Substitutions in an antibody Fv designed against sarcosine oxidase subunit delta

The starting design was an antibody Fv that sat across the N-terminal strand of sarcosine oxidase subunit delta from Streptomyces, with both chains reaching onto the surrounding loops. All structures and effects described here are computed predictions, and none was measured at the bench.

Target sequence: MPDYIHCPNCPEKKPQPFSKVGPQEARFINEARGVQDGHGWWRCESRTPKGRCLWVQPHWRQAKGFSLPETFR

Starting Fv, numbered sequentially along each chain: VH: QVQLQQSGPRLVRPSQTLSLTCAISGDLGDPYYYHWSWIRQSPSRGLEWLGRTFLYYGWQNDYAVSVKSRITVNPDTSRNQFTLQLNSVTPEDTALYYCARKHTSLLYFDIWGQGTLVTVSS VL: QSALTQPASVSGSPGQSITISCTGTSSDLGEYTDVSWYQQHPDKAPKVLLYEDSKRPSGVSSRFSGSKSGNTASLTISGLQAEDQADYHCSSYDEEDGIVFGGGTKLTVL

Structure prediction before any mutation:
Amino acid sequence: MPDYIHCPNCPEKKPQPFSKVGPQEARFINEARGVQDGHGWWRCESRTPKGRCLWVQPHWRQAKGFSLPETFR
Amino acid sequence: QVQLQQSGPRLVRPSQTLSLTCAISGDLGDPYYYHWSWIRQSPSRGLEWLGRTFLYYGWQNDYAVSVKSRITVNPDTSRNQFTLQLNSVTPEDTALYYCARKHTSLLYFDIWGQGTLVTVSS
Amino acid sequence: QSALTQPASVSGSPGQSITISCTGTSSDLGEYTDVSWYQQHPDKAPKVLLYEDSKRPSGVSSRFSGSKSGNTASLTISGLQAEDQADYHCSSYDEEDGIVFGGGTKLTVL
């Protein structure tokens, strides 16, 4: 069940659907941030003509969020 | 200031459909930022979130897994209301039913209806 | 599927502090899940006390504080007062089940 959160990467002002990351995103987050529970992070599921949004964050901690590499589109 | 006022029958027979209405009054704000939920409370199960209706490119629904096969939550924008229908009820559905509002940026319900005690019995 | 576990009851004397625990799993109560706490007096709807584990909405006394470690969140009430006698519920968000609640804790002020 997605949660609906404001996404800093998306130009729309309305909340976007966020879902928990998959294993590949989780592994990348663990390496990039030096954490072990990247599986608990959420990804914006908004879609653009280029593909899926790249933004990931801890559920309620948007300030800790970042954009995944383009390979995750 | 937003208020939620509930209405509906308090006694329902087993196998029938439980139906409740939540009327919304006051300044509704930006409709994309608020989700409208039904939550029930019983001594044996405590508080249980049942489902929500919300606006995202049209009206959408999400339902708790435990009731997903039996529940419908419908918005009625012409009357500023939303409804609960729970099909095929049993005595285990006896509970105090609340409607509640939640802002999408926060993980809590800030406005609740007054509650409706629904008894399911023969 | 997942229910948060709270003690059924706790008690304390006026002026003392008490702590109510809320335990879940890594899927519904962990480092990256938000925990909210509600106070509920008899015959009334729940009212939020804390959100995002420890933040207080405007109008909530600083006597209410929260923390989270591992899969356990805690609500601490300091300087107990008679009006604190109520039921207390924890809540979080599970991707499968949506919003989930603990079983509730009845606080008695003796």
């Amino acid at each position: 069940m997605p949660d609906y959160i404001h996404c800093p990467n998306c130009p729309e002002k309305k909340p976007q659907p966020f879902s928990k990351v998959g294993p590949q995103e989780a592994r990348f987050i663990n390496e990039a941030r030096g954490v072990q529970d990247g599986h608990g992070w959420w990804r914006c599921e908004s879609r653009t003509p280029k593909g899926r949004c790249l933004w990931v964050q801890p559920h309620w901690r948007q300030a800790k969020g970042f954009s995944l590499p383009e390979t995750f589109r | 200031q937003v208020q939620l006022q509930q209405s509906g029958p308090r006694l329902v027979r087993p196998s029938q459909t439980l139906s409740l209405t939540c009327a919304i009054s006051g300044d509704l704000g930006d409709p994309y930022y608020y989700h409208w939920s039904w939550i029930r409370q019983s001594p044996s199960r405590g508080l249980e979130w049942l489902g929500r209706t919300f606006l995202y490119y049209g009206w959408q629904n999400d339902y708790a897994v435990s009731v997903k096969s039996r529940i419908t939550v419908n918005p009625d924008t012409s009357r500023n209301q939303f409804t609960l229908q729970l099909n095929s009820v049993t005595p285990e559905d006896t509970a105090l039913y609340y409607c509640a509002r939640k802002h999408t940026s926060l993980l809590y319900f800030d406005i609740w209806g007054q509650g409706t005690l629904v008894t399911v019995s023969s | 599927q997942s229910a948060l576990t709270q003690p059924a009851s706790v008690s304390g004397s006026p002026g003392q502090s008490i702590t109510i625990s809320c335990t879940g799993t890594s899927s519904d109560l962990g480092e990256y899940t938000d925990v909210s706490w509600y106070q509920q007096h008899p015959d009334k709807a729940p009212k939020v006390l804390l959100y995002e584990d420890s933040k207080r909405p405007s109008g909530v006394s600083s006597r209410f504080s929260g923390s989270k470690s591992g899969n356990t969140a805690s609500l601490t009430i300091s300087g107990l007062q008679a009006e604190d006698q109520a039921d207390y519920h924890c809540s979080s968000y599970d991707e499968e089940d949506g919003i989930v609640f603990g079983g509730g804790t009845k606080l008695t002020v003796l």

The target's first residues lay between the two variable domains. Heavy W49 and D62 rested against target M1, while heavy R52 and light Y93 and E95 held the backbone of target M1 and P2 with hydrogen bonds. Heavy H35, F54 and Y56 surrounded target Y4. To one side, heavy-chain tyrosines lined the target stretch from E12 to P17. To the other, the light chain covered target K20, D37, W42, H59 and W60. A script chose the substitutions, and each mutant was built on and compared with the best design so far, the incumbent.

With E to D at light position 31, engagement with the target was predicted to be enhanced. This CDR-L1 residue sat near the like charge of target D37 both before and after. The shorter side chain may have eased the repulsion, although the contacts did not show how. The mutant became the incumbent.

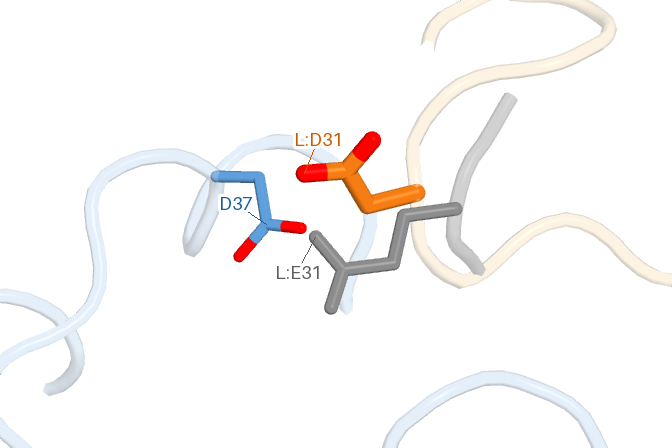
E to D at light position 31 beside target D37, with the old side chain in gray, the new one in orange and the target in blue. These views use one predicted model apiece and draw its polar contacts as dashes; the description keeps to bonds found in a majority of the models.

Checked in silico, Y to M at heavy position 56 with Y to S at light position 32 looked like a severe downgrade. Heavy Y56, in CDR-H2, had lain against target Y4, K14, Q16 and P17 and hydrogen-bonded to Q16, while light Y32 had leaned on target D37. The mutant could not be placed reliably and was dropped. Losing an aromatic ring from each flank was plausibly too much, but the two effects could not be separated.

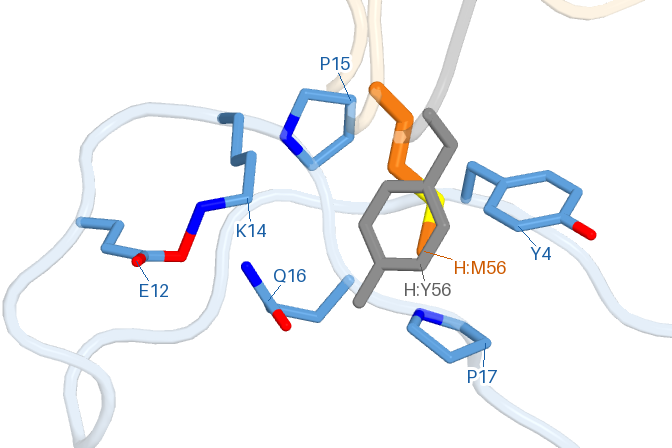
Y to M at heavy position 56, with target Y4, E12, K14, P15, Q16 and P17.

When it came to F to R at heavy position 54, K to V at heavy 102 and L to I at heavy 107, predicted binding got far worse. Heavy F54 had packed against target Y4. In CDR-H3, K102 had grazed target D3 and W60, and L107 had rested on W60. No dependable binding mode emerged, and the incumbent stayed. A charge in the aromatic cluster around target Y4 was one suspect, though any of the three could have contributed.

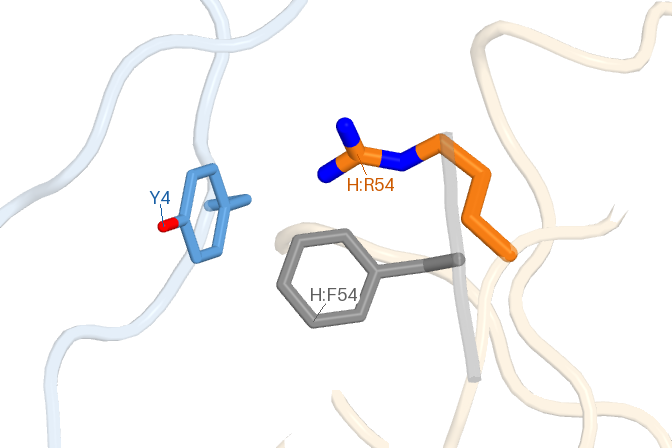
F to R at heavy position 54 beside target Y4, with the mutant laid onto the earlier design's pose.

In the mutant with H to V at heavy position 35 and L to Y at heavy 107, the modelled hold on the target was much weaker. The original residues had touched target Y4 and W60, respectively, and the mutant's position was too uncertain to assign new contacts. Valine may have left a gap, or tyrosine may have crowded the tryptophan. Neither was kept.

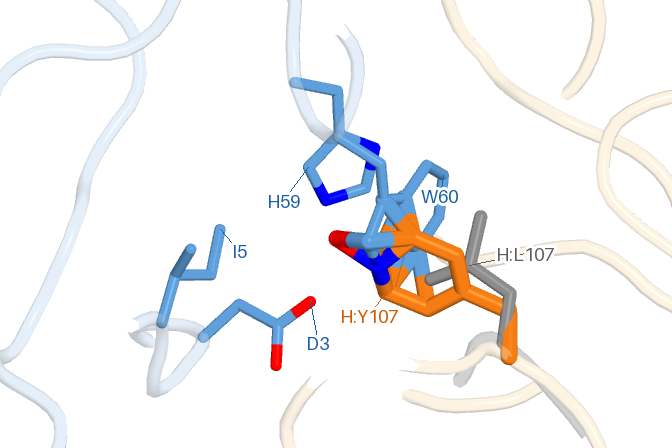
L to Y at heavy position 107, with target D3, I5, H59 and W60.

The mutant with S to N at heavy position 105 performed on par with the incumbent in the predictions. Serine had only brushed target W60, whereas asparagine lay against target H6 and hydrogen-bonded to its backbone and side chain. Heavy Y32 gained contacts too, but heavy Y33 and T104 left target P15, and heavy Y56 lost its bond to target Q16. Gains and losses apparently cancelled, and the incumbent stood.

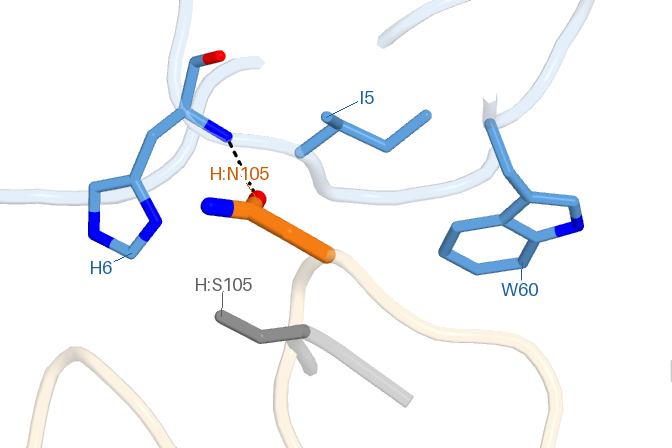
S to N at heavy position 105, with target I5, H6 and W60.

Computed affinity following Y to E at heavy position 56 turned out far lower. The tyrosine had spanned target Y4, K14, Q16 and P17, and with glutamate the Fv found no convincing placement, so the mutant was discarded. This substitution came alone, which marked the position as sensitive. A carboxylate probably made a poor replacement for the ring's broad surface, and it may have been repelled by target E12.

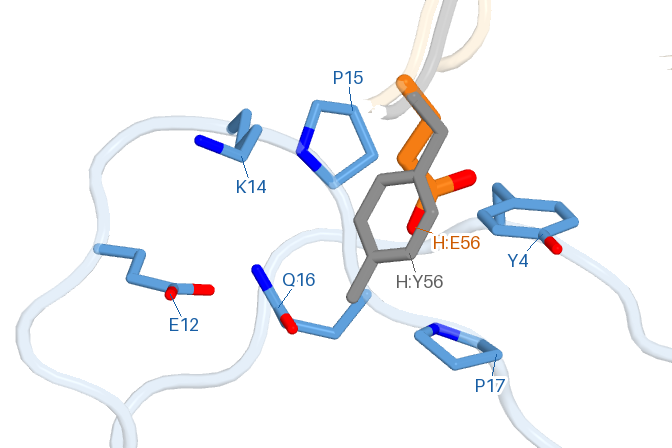
Y to E at heavy position 56, laid onto the earlier design's pose, with target Y4, E12, K14, P15, Q16 and P17.

When the Fv took on S to N at heavy position 105, L to P at heavy 107 and G to L at light 30, its predicted engagement was enhanced. Heavy N105 again bonded to the backbone of target H6, now with heavy Y33 against that histidine. The proline kept leucine's contact with target W60, and light 30 made no lasting contact as either residue. Since the asparagine alone had been neutral, the gain presumably needed at least one companion, perhaps through a stiffer CDR-H3. All three were carried forward.

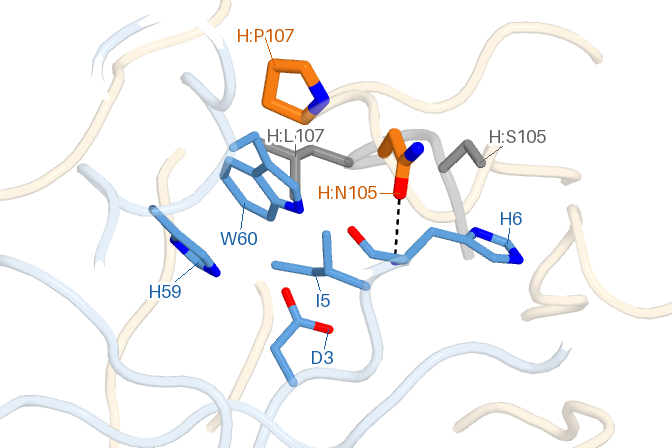
S to N at heavy position 105 and L to P at heavy 107, with target D3, I5, H6, H59 and W60.

In silico, Y to K at light position 32 looked like a downgrade. The lysine still touched target H39 and G40, as the tyrosine did in the incumbent, but it brought a positive charge close to target K20. That repulsion was the likely cost, and the tyrosine stayed.

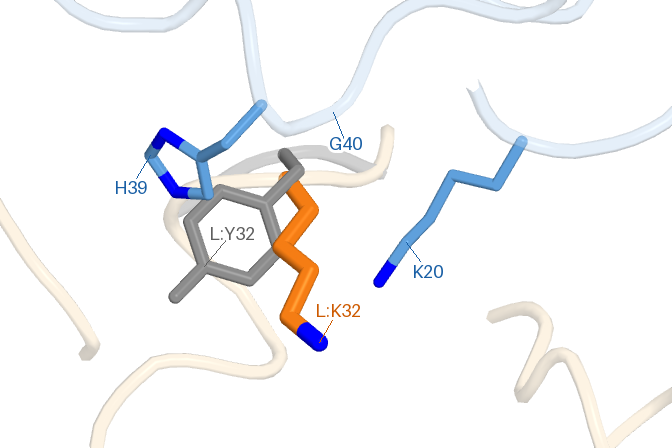
Y to K at light position 32, with target K20, H39 and G40.

As for T to D at light position 33, modelled binding got better. Threonine had made no consistent contact, whereas aspartate lay against target H59 and hydrogen-bonded to it. A carboxylate is a good acceptor for a histidine NH, so recruiting this idle CDR-L1 position probably explained the gain, although heavy-chain contacts around target P15 also shifted. This mutant became the incumbent.

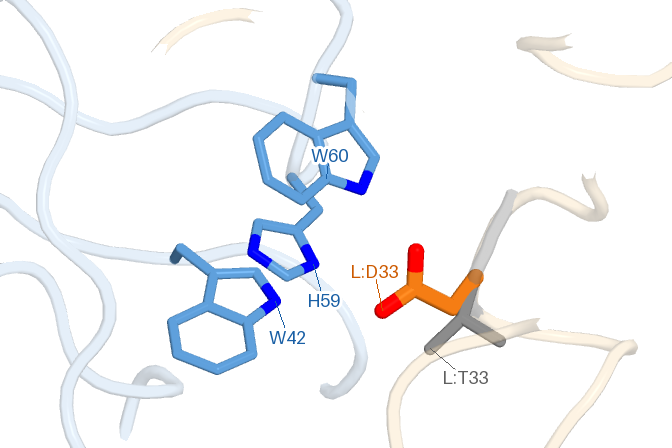
T to D at light position 33, with target W42, H59 and W60.

In the mutant with T to V at heavy position 104, the predicted hold was essentially unchanged. The two side chains have nearly the same shape and both sat on target P15, suggesting that the hydroxyl mattered little. Light D33 picked up a hydrogen bond to target W60 without evident benefit, and the incumbent remained.

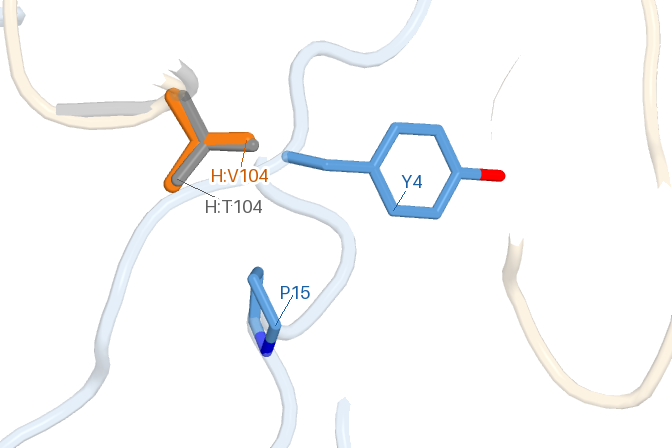
T to V at heavy position 104, with target Y4 and P15.

The mutant with Y to E at heavy position 32 was computed to perform about as well as the incumbent. Glutamate kept this CDR-H1 position against target K14 and added a salt bridge, while heavy Y33 bonded to the backbone of target K13. An ion pair often only just repays the cost of shedding water, which may have been the case here. The substitution was not retained.

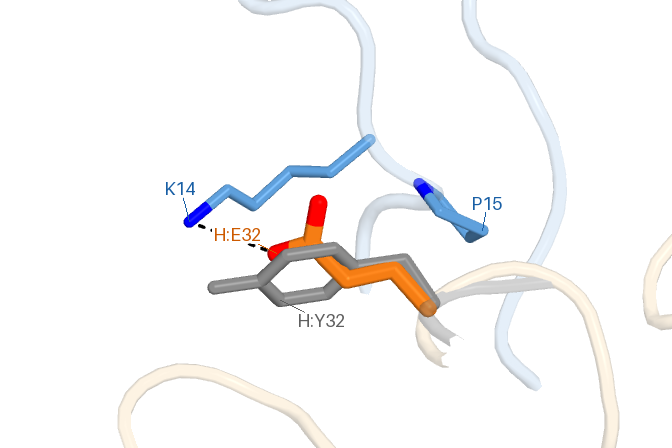
Y to E at heavy position 32, with target K14 and P15.

Expected affinity after Y to N at light position 32 turned out much the same. Asparagine gave up the contact with target D37, stayed on G40 and hydrogen-bonded to H39, while light D33 gained a bond to target W60. The ring thus seemed dispensable in this background, given a neutral replacement with a bond of its own. The incumbent was kept.

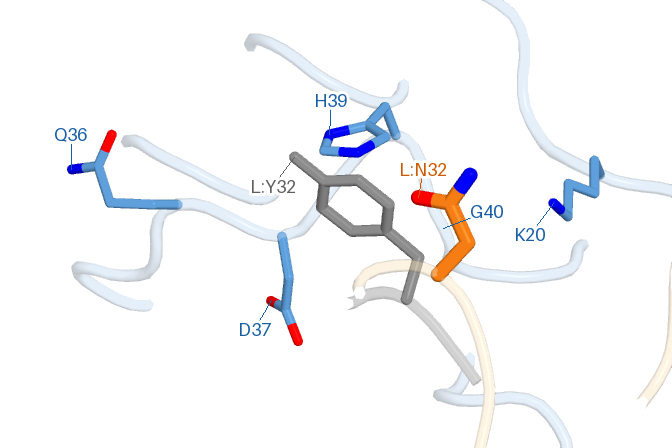
Y to N at light position 32, with target K20, Q36, D37, H39 and G40.

With P to S at heavy position 107, engagement was predicted to be preserved. Serine still touched target W60, although heavy K102 no longer did. This weakened the idea that proline's rigidity was important, and a compact side chain may simply have sufficed. The proline stayed.

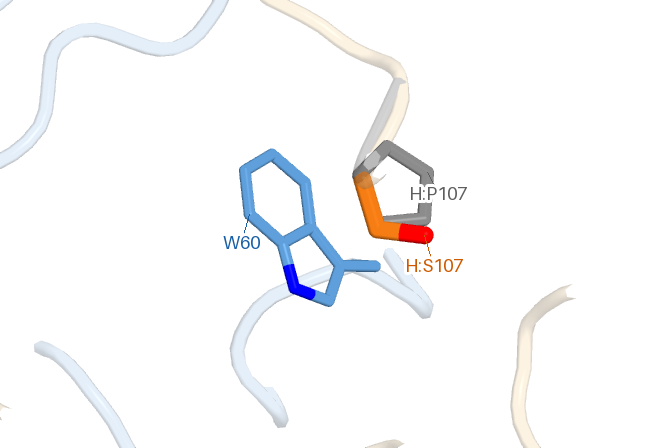
P to S at heavy position 107 beside target W60.

Checked computationally, Y to R at heavy position 56 with T to V at heavy 104 looked like an upgrade. The tyrosine had by then rested only on target Y4 and P17. Arginine lay along target Y4 and P15 and hydrogen-bonded to Q16 and the P15 backbone. Heavy 104 moved from target P15 to I5 and H6, heavy D30 gained a salt bridge to target K13, and heavy Y57 lost its bond to target E12.

Valine alone had been neutral on the same incumbent, which pointed to the arginine, either by itself or in concert with the valine. Unlike glutamate, arginine offers both long reach and hydrogen-bond donors, which may be why it could replace the tyrosine. Both substitutions were carried forward.

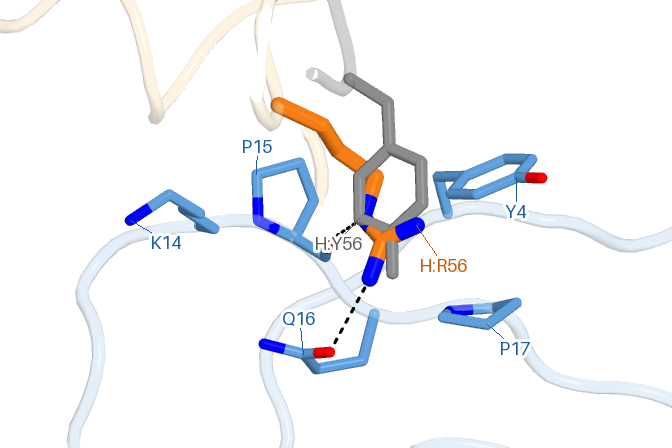
Y to R at heavy position 56, with target Y4, K14, P15, Q16 and P17.

When it came to L to I at light position 29 with D to R at light 97, predicted binding stayed about where it was. Light 29 made no persistent contact, and light 97, in CDR-L3, only skimmed target M1 with either charge. Both were probably too peripheral to matter, although light Y32 slipped off target D37. Neither was adopted.

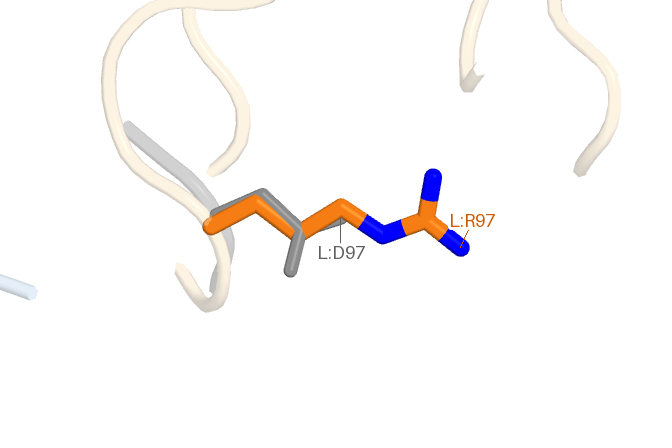
D to R at light position 97, with no target residue near enough to draw.

In the mutant with only L to I at light position 29, the modelled hold was effectively unchanged. Isoleucine likewise had no stable contact, but its neighbours rearranged. Light D31 hydrogen-bonded to target H39, and light Y32 moved from target D37 and G40 to K20. CDR-L1 seemed to have several comparable ways to sit, and the incumbent stood.

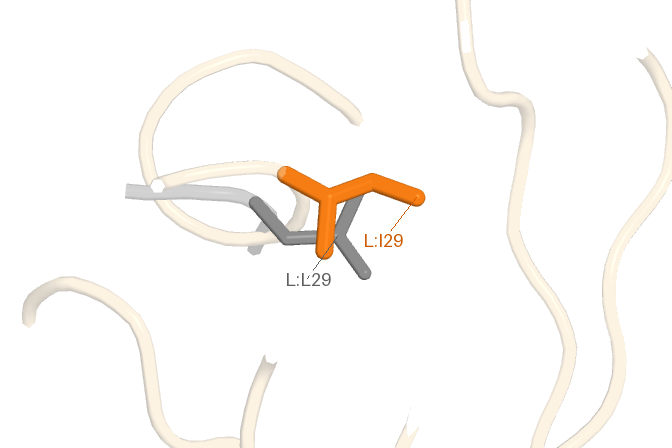
L to I at light position 29, with no target residue near enough to draw.

The best design overall was the mutant that introduced heavy R56 and V104. It also carried heavy N105 and P107 and light L30, D31 and D33. It was predicted to bind far better than the starting Fv, with a confidently modelled interface.

Final Fv: VH: QVQLQQSGPRLVRPSQTLSLTCAISGDLGDPYYYHWSWIRQSPSRGLEWLGRTFLRYGWQNDYAVSVKSRITVNPDTSRNQFTLQLNSVTPEDTALYYCARKHVNLPYFDIWGQGTLVTVSS VL: QSALTQPASVSGSPGQSITISCTGTSSDLLDYDDVSWYQQHPDKAPKVLLYEDSKRPSGVSSRFSGSKSGNTASLTISGLQAEDQADYHCSSYDEEDGIVFGGGTKLTVL

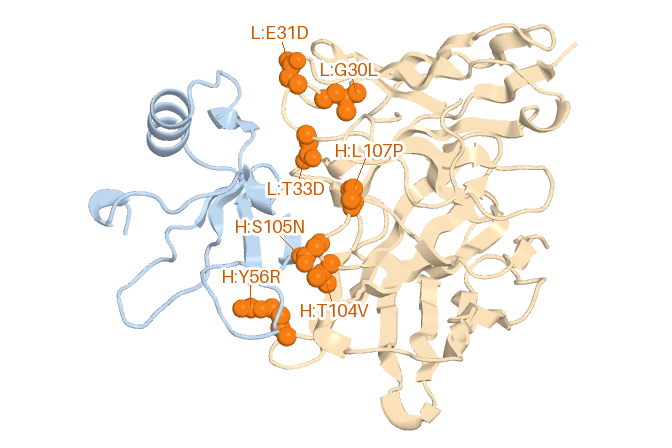
The whole final complex, with the target in pale blue, the Fv in pale orange and side chains that differ from the start as orange spheres.

The predictions favored a binder that kept the grip on the target's N-terminus, with heavy R52 and light Y93 and E95 bonding to its backbone and the rings of heavy H35 and F54 against target Y4. At heavy 56 they favored a large side chain able to pack and donate hydrogen bonds, either tyrosine or, in company with heavy V104, arginine. In the best design, heavy V104 and N105 met target I5 and H6, and a compact residue at heavy 107 met target W60. Aspartate was preferred at light 31 and at light 33, opposite target H59. Other acids paired with the target's basic residues, heavy D30 with K13 and light D34, E52 and D53 with R61, though none of these was varied.

The clearest things to avoid, on these predictions, were glutamate at heavy 56 and lysine at light 32, where neutral tyrosine or asparagine served. Replacing the rings around target Y4 also looked risky, although heavy 35 and 54 were only ever changed alongside other substitutions.